The target was a bacterial kinase, or possibly one domain of it: MQLLLFCGVQASGKSSYYKAHFADTHIRLNLDMLRTRHREALLFHACLQAKQPCVIDNTNPTAAARAKYLEPARTAHFQSIAYYFETPLADALARNATRSGKTRIPERGIIATYKQLEPPTLAEGFAAIYRVRLDPQHGYLTEKIDEI

The starting design was an 88-residue minibinder: NNISKDEFLDLFKKALTVYRDNGGDIELFNDEVYNLAKKYLKKEDDIDDLIDILSEAFEGDNGEPLKEQMKKLGFSEEEIEKILKLIQ

Computed backbone of the complex, before any changes:
Amino acid sequence: MQLLLFCGVQASGKSSYYKAHFADTHIRLNLDMLRTRHREALLFHACLQAKQPCVIDNTNPTAAARAKYLEPARTAHFQSIAYYFETPLADALARNATRSGKTRIPERGIIATYKQLEPPTLAEGFAAIYRVRLDPQHGYLTEKIDEI
Amino acid sequence: NNISKDEFLDLFKKALTVYRDNGGDIELFNDEVYNLAKKYLKKEDDIDDLIDILSEAFEGDNGEPLKEQMKKLGFSEEEIEKILKLIQ
Repeated sequence: MQLLLFCGVQASGKSSYYKAHFADTHIRLNLDMLRTRHREALLFHACLQAKQPCVIDNTNPTAAARAKYLEPARTAHFQSIAYYFETPLADALARNATRSGKTRIPERGIIATYKQLEPPTLAEGFAAIYRVRLDPQHGYLTEKIDEI
Repeated sequence: NNISKDEFLDLFKKALTVYRDNGGDIELFNDEVYNLAKKYLKKEDDIDDLIDILSEAFEGDNGEPLKEQMKKLGFSEEEIEKILKLIQ
């Protein structure tokens, strides 16, 4: 059973990547949609109990933030895989500027998240780490990152 | 609910500051407001309700649940109007 843990700033393409690759196979857990950590935790633990593949589609910027998903997933015998959205800050800001309504946020929030980013490492307990980049010509480019 | 009128006003003003400082980032807003709220509220469902009420009001989506909560706590209509102007 897989837990996919996305990591990246807001507007880095995480939700679009989910829709393109995982919408038919993995339940999406996203705090913008769920609004509260308590609801997220209830649904996340339900996925673990049901052996339901899921994606944590949040910013997850630090190892500490990621650890709260990784520890229960390890106990439940899920394979955890990181998807690191390495979108340049300028590109994320430009993508955010084209958004409307509730999905658009002030730029300082994206900048604050960017400054906190700690790239995922295999030492955190991931079975694999993928880097995701947006290429204007080819869409999303996904590469497996070698061991630290 | 065990929160007083004065405690709610204190929490509201702090939560609004958190919201503005974090640029509407729900992950940071949730974490900081949760820590503020648990000083006054013990049940997770009550904290969820508070976060929902404040988020909808601060995002400009729906201020009516916030108004209803303030009325239950004994705020006057004049007090509620002043508080809602802080959001704008």

The site was rich in basic side chains and centred on the target stretch R35, T36, R37, H38 and R39. From the binder's second helix, I26 and E27 lay against target L31, while E27 and D31 paired with target R37. The third helix presented D48 to target T36 and H38, and D52 and E56 to target R35. All contacts and outcomes here were computed from predicted structures and their interfaces, not measured.

## Trial 1: E27P, D48S, D52H

Together, E27P, D48S and D52H ranked far lower than the starting design, the initial reference. Binder E27 had bonded to target R37 and T59, D48 to target T36 and H38, and D52 to target R35 and R39. The variant could not be placed reliably. Removing three carboxylates from a basic site, and putting proline in a helix, were both plausible causes.

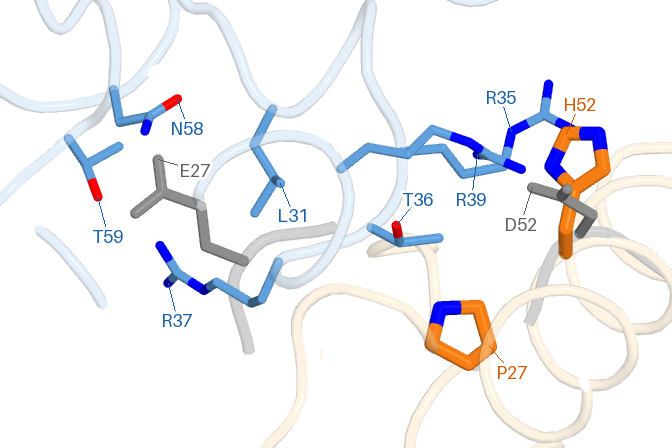
E27P and D52H overlaid on the reference pose near target R35, R37, R39 and T59, with old side chains gray, new ones orange and target residues blue. Only one of the repeated predictions is pictured each time, with dashes for its possible hydrogen bonds; the discussion ignores those that don't recur across predictions.

## Trial 2: D25Y, D52Y

The pair D25Y and D52Y ranked worse. Binder D25 had hydrogen-bonded to target Q10, and D52 had formed salt bridges with target R35 and R39. Tyrosine is bulky and cannot form such ion pairs, but no dependable pose emerged to show which change mattered.

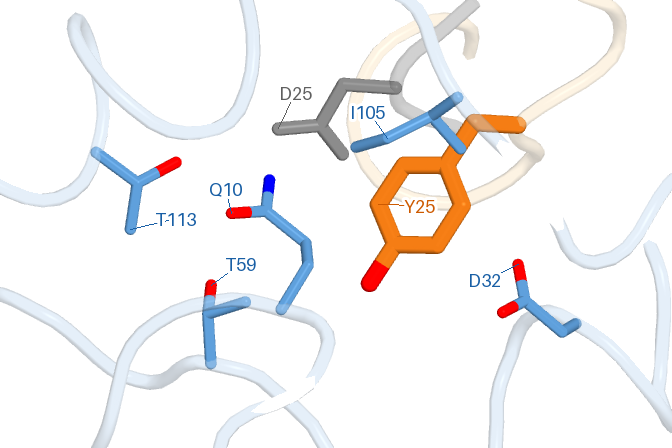
D25Y near target Q10, D32, T59, I105 and T113.

## Trial 3: R20Q, D31E, E56I

With R20Q, D31E and E56I, the design ranked lower. Binder R20 had made a backbone hydrogen bond to target R108, while D31 and E56 had paired with target R37 and R35, respectively. One acid grew longer and the other became hydrophobic, possibly disturbing both pairs, although the new arrangement was uncertain.

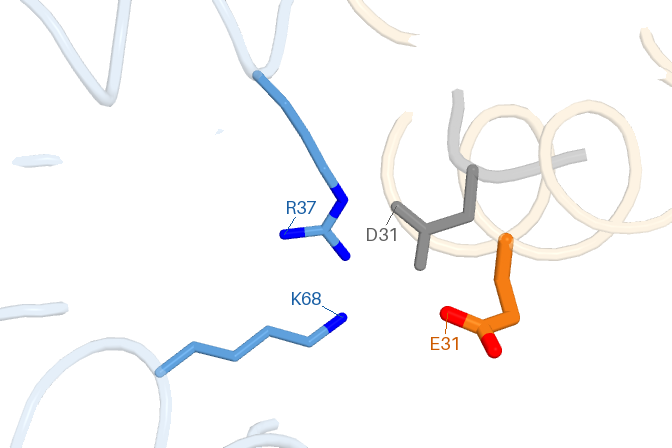
D31E beside target R37 and K68.

## Trial 4: I51V, D52N

I51V with D52N ranked about level with the reference and was not kept. The shorter valine lost binder I51's contact with target T36. Neutral N52 gave up the salt bridges to target R35 and R39 and only grazed R37. The binder shifted, gaining a backbone hydrogen bond from I26 to target D32 and packing L28 against target P106, which may have offset these and other losses.

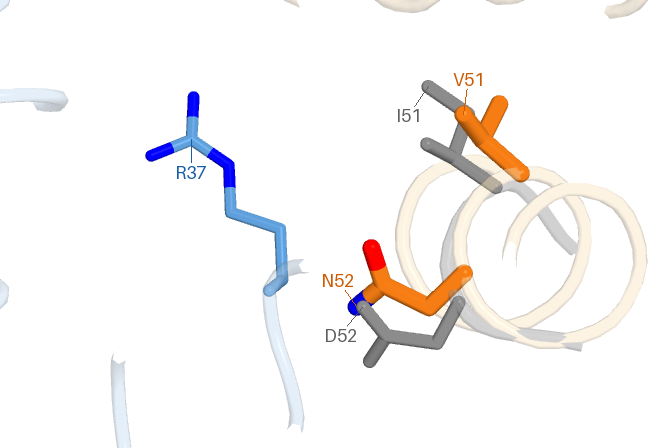
D52N and I51V with target R37, the old binder overlaid on the new pose.

## Trial 5: D25E, D48E

Lengthening two acids, through D25E and D48E, gave a design that ranked worse. The aspartates had hydrogen-bonded to the target, D25 to Q10 and D48 to T36 and H38, whereas the variant had no well-defined placement. Since charge was preserved, reach or flexibility probably mattered at one or both positions.

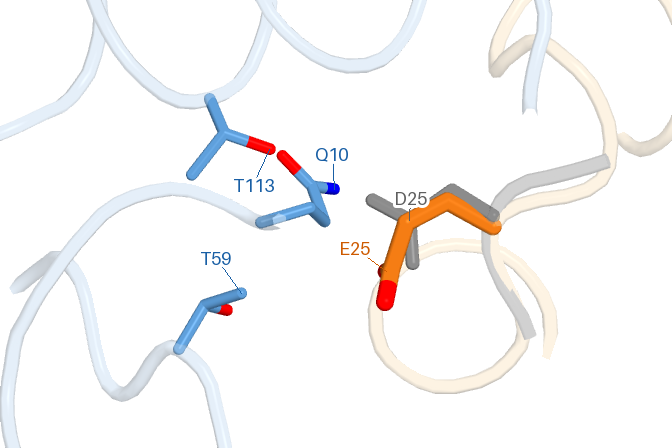
D25E near target Q10, T59 and T113.

## Trial 6: I26V, D52E

The changes I26V and D52E ranked lower. Binder I26 had rested on target L31, D32 and R35, and D52 had bridged target R35 and R39. Valine offers less packing surface and glutamate moves the charge outward, but the model was too uncertain to separate these effects.

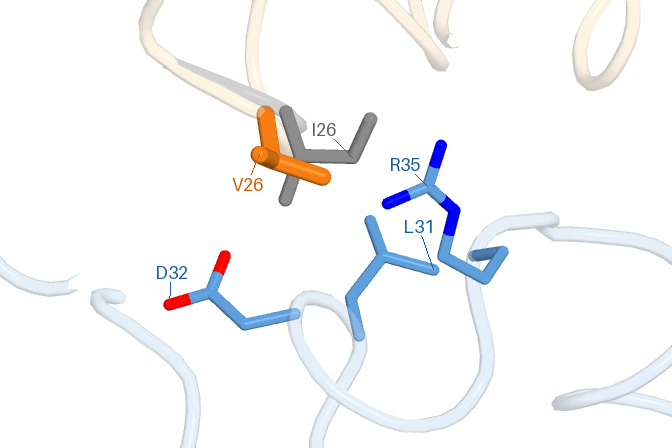
I26V beside target L31, D32 and R35.

## Trial 7: N22L, E44I

A variant carrying N22L and E44I ranked worse. Binder N22 had only brushed target G109, while E44 had lain against target H38. Hydrophobic groups may have been ill suited to these peripheral positions, though the light contacts and unresolved new pose explained little.

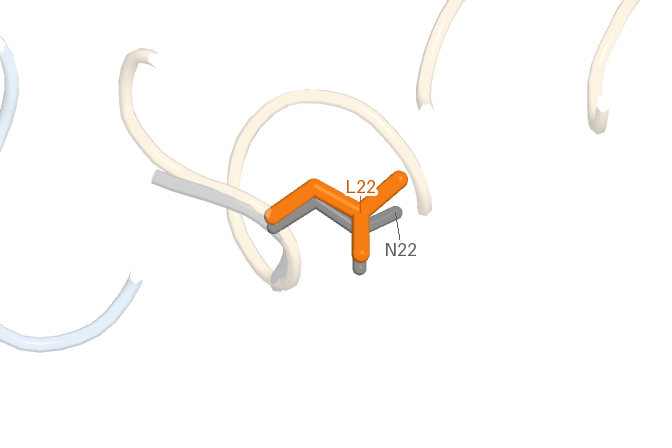
N22L overlaid on the reference pose, with no target residue near enough to draw.

## Trial 8: G23P

The single change G23P ranked higher and became the reference. In the binder's loop, glycine had skimmed target I105, P106 and R108, whereas proline packed against P106. Its ring added nonpolar surface and probably stiffened the loop. Binder S55 also settled against target R35, although the hydrogen bonds from binder R20 to target R108 and binder D25 to target Q10 disappeared.

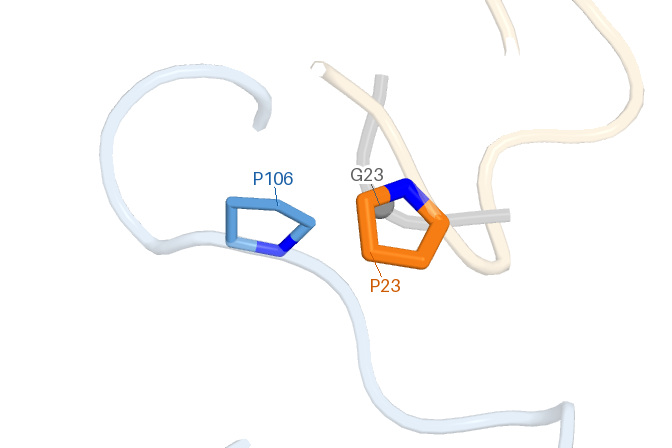
G23P beside target P106, the old binder overlaid on the new pose.

## Trial 9: S55G

On its own, S55G ranked far worse. The binder's serine had packed against target R35, which glycine scarcely reached, and binder D52 and E56 both lost their salt bridges to that arginine. Serine may have held R35 in position for the acids, and glycine may also have loosened the third helix.

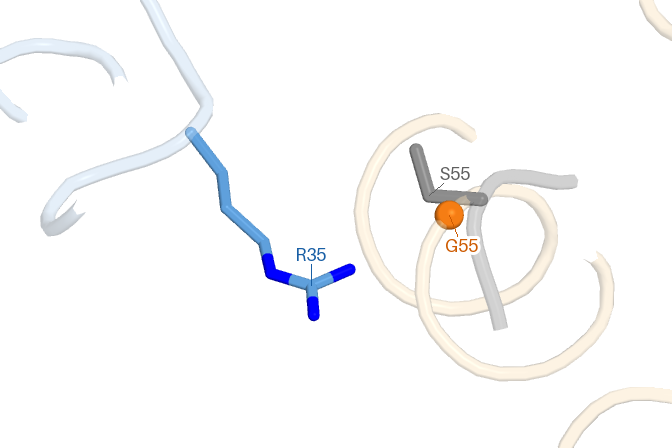
S55G beside target R35.

## Trial 10: E44D, D45Q, D48S

The combination of E44D, D45Q and D48S ranked better, and all three were carried forward. Binder D44 still packed against target H38, and Q45 now packed and hydrogen-bonded there, where D45 had hardly reached. Binder S48 kept the hydrogen bond to target T36 and the packing on H38, but no longer bonded to the histidine.

The longer glutamine seemed to take over that role, though no change was isolated. Elsewhere, binder D52 gained contact with target T36, while target R35 lost its packing with binder S55 and its salt bridge to E56.

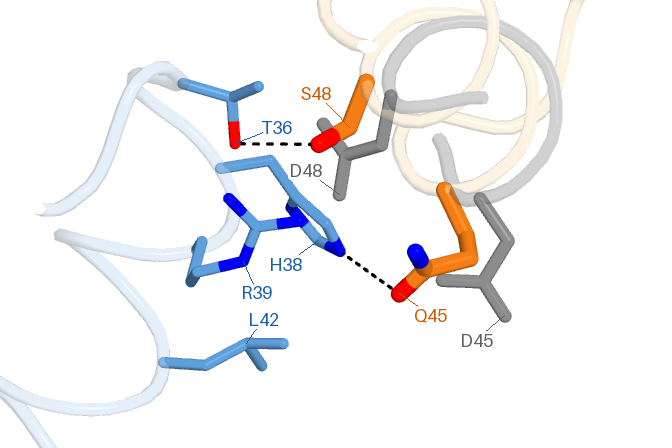
D48S and D45Q with target T36, H38, R39 and L42.

## Trial 11: I26F, N30F

Introducing I26F and N30F made the design rank far lower. Binder I26 had fitted against target L31, D32 and R35, and N30 had hydrogen-bonded to the backbone of target R35 and R37. A phenyl ring cannot make those bonds, and two probably crowded this central patch. No credible pose was found.

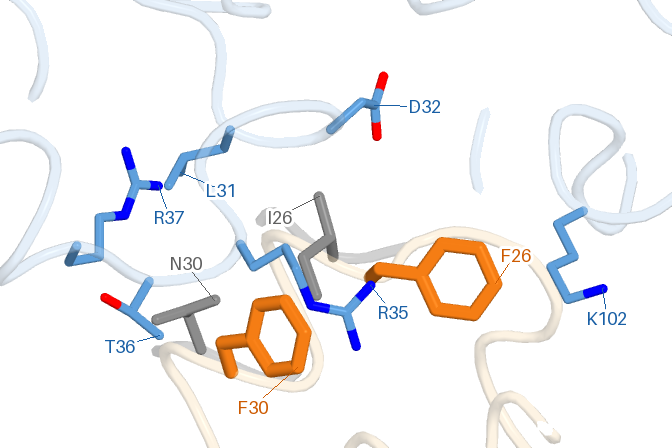
N30F and I26F overlaid on the reference pose near target L31, D32, R35, T36 and R37.

## Trial 12: R20Y

R20Y ranked about the same, so the reference stood. Binder R20 had no persistent target contact at this stage, and tyrosine only just reached target R108, consistent with a tolerant position. Binder E56 regained its salt bridge to target R35 without evident benefit.

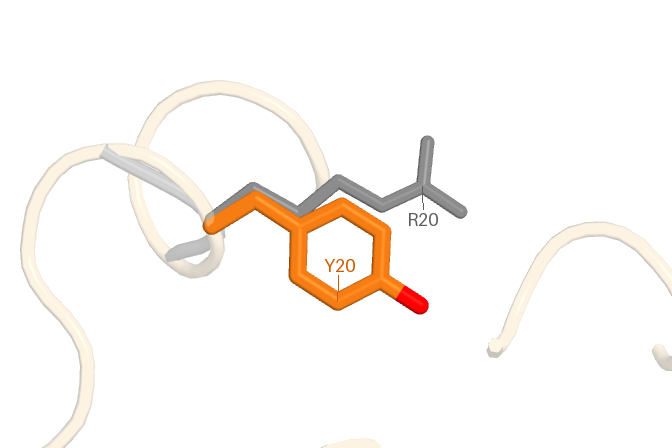
R20Y, with no target residue within drawing distance.

## Trial 13: P23Y, I26W, E59Y

Three aromatic changes, P23Y, I26W and E59Y, ranked far worse. Binder P23 had packed against target P106, I26 against target L31, D32 and R35, and E59 against target K102. The variant's position was unresolved. As in trial 11, a large ring at position 26 suggested crowding, but the accompanying changes could also have been responsible.

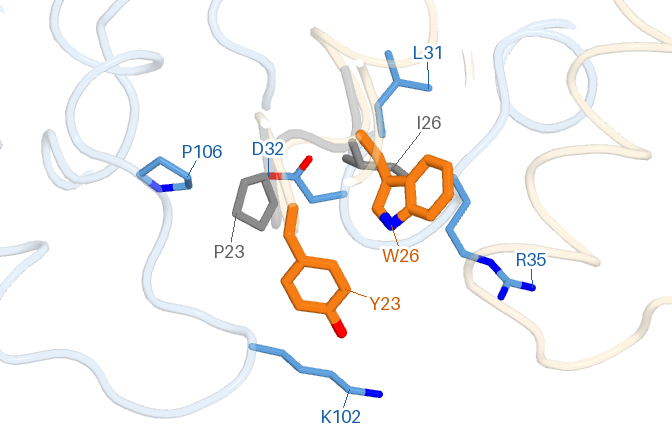
I26W and P23Y among target L31, D32, R35, K102 and P106.

## Trial 14: N1Q, S48D

Pairing N1Q with the reversion S48D ranked lower. Binder position 1 had no lasting target contact either way. Restored D48 hydrogen-bonded to target T36 and H38, but binder Q45 lost its own bond to H38, suggesting that the two competed for the histidine. Binder N30 and D52 also lost some packing, and new salt bridges from E56 and E59 to target R35 and K102 did not compensate.

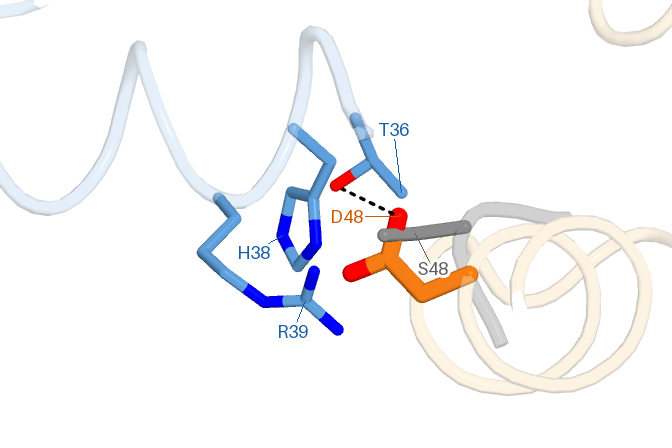
S48D near target T36, H38 and R39.

## Trial 15: D25N, D52E

With D25N and D52E, the design ranked higher and became the reference. Binder E52 kept the salt bridge to target R39 and packed against R35 instead of pairing with it. Binder N25 merely grazed target T113, but nearby R20 and G24 gained backbone hydrogen bonds to target R108 and Q10, and P23 added packing on R108. Losses included the salt bridge from binder E27 to target R37.

D52E had ranked lower alongside I26V, so its partner change or the intervening changes evidently mattered. Neither substitution could be credited alone.

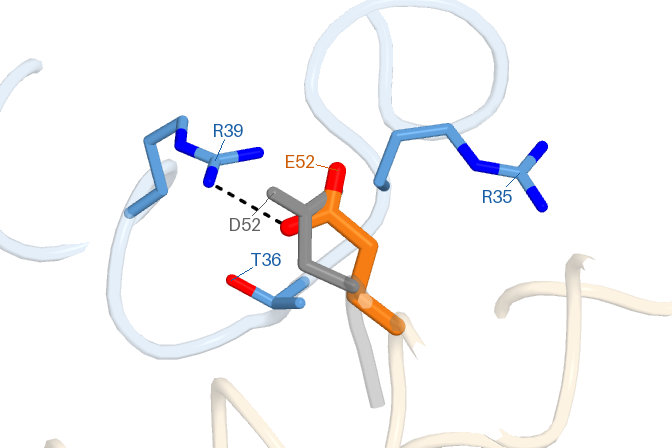
D52E beside target R35, T36 and R39.

## Trial 16: E27G, S55D, E56Q

The set E27G, S55D and E56Q ranked far lower. Binder E27 had packed against target L31, R37, N58 and T59, hydrogen-bonding to T59 and to the backbone of T59 and N60. Binder S55 had hydrogen-bonded to target R35, which E56 hardly met. Removing the E27 side chain seemed the likeliest cause, though there was no trustworthy pose to check.

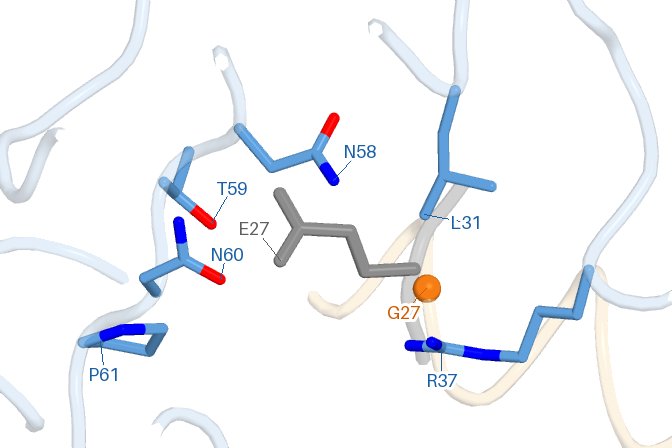
E27G amid target L31, R37, N58, T59, N60 and P61.

## What the predictions favored

The best design came from trial 15 and ranked far higher than the start, with a confidently predicted interface. It carried G23P, D25N, E44D, D45Q, D48S and D52E: NNISKDEFLDLFKKALTVYRDNPGNIELFNDEVYNLAKKYLKKDQDISDLIEILSEAFEGDNGEPLKEQMKKLGFSEEEIEKILKLIQ

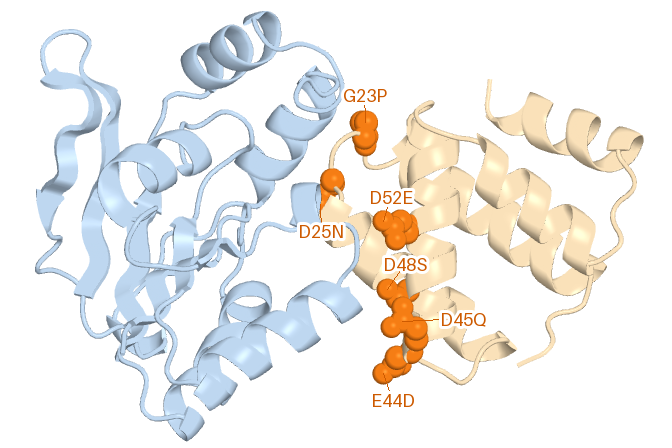
The final complex, with the target pale blue, the binder pale orange and side chains that differ from the start as orange spheres.

The predictions favored a closely fitted second helix in the binder: aliphatic I26 against target L31 and D32, the E27 carboxylate at target T59 and N60, the N30 amide on the backbone of target R35 and R37, and acidic D31 opposite R37. In the preceding loop, proline at position 23, against target P106, was the only improvement isolated to one change, while neutral N25 came as part of a pair.

Along the third helix, they favored small, polar S48 together with Q45 and D44 around target T36 and H38, with I51 also resting on T36. Binder acids E52, E59 and D61 met target R39, R35 and K102, respectively, and serine at position 55 supported target R35.

They disfavored glycine at binder position 55, along with combinations that removed E27, placed an aromatic ring at 26, 30 or 52, or returned an acid to 48 beside Q45. Even at this basic site, extra salt bridges did not ensure a higher rank, and side-chain size and hydrogen-bond placement appeared to matter alongside charge.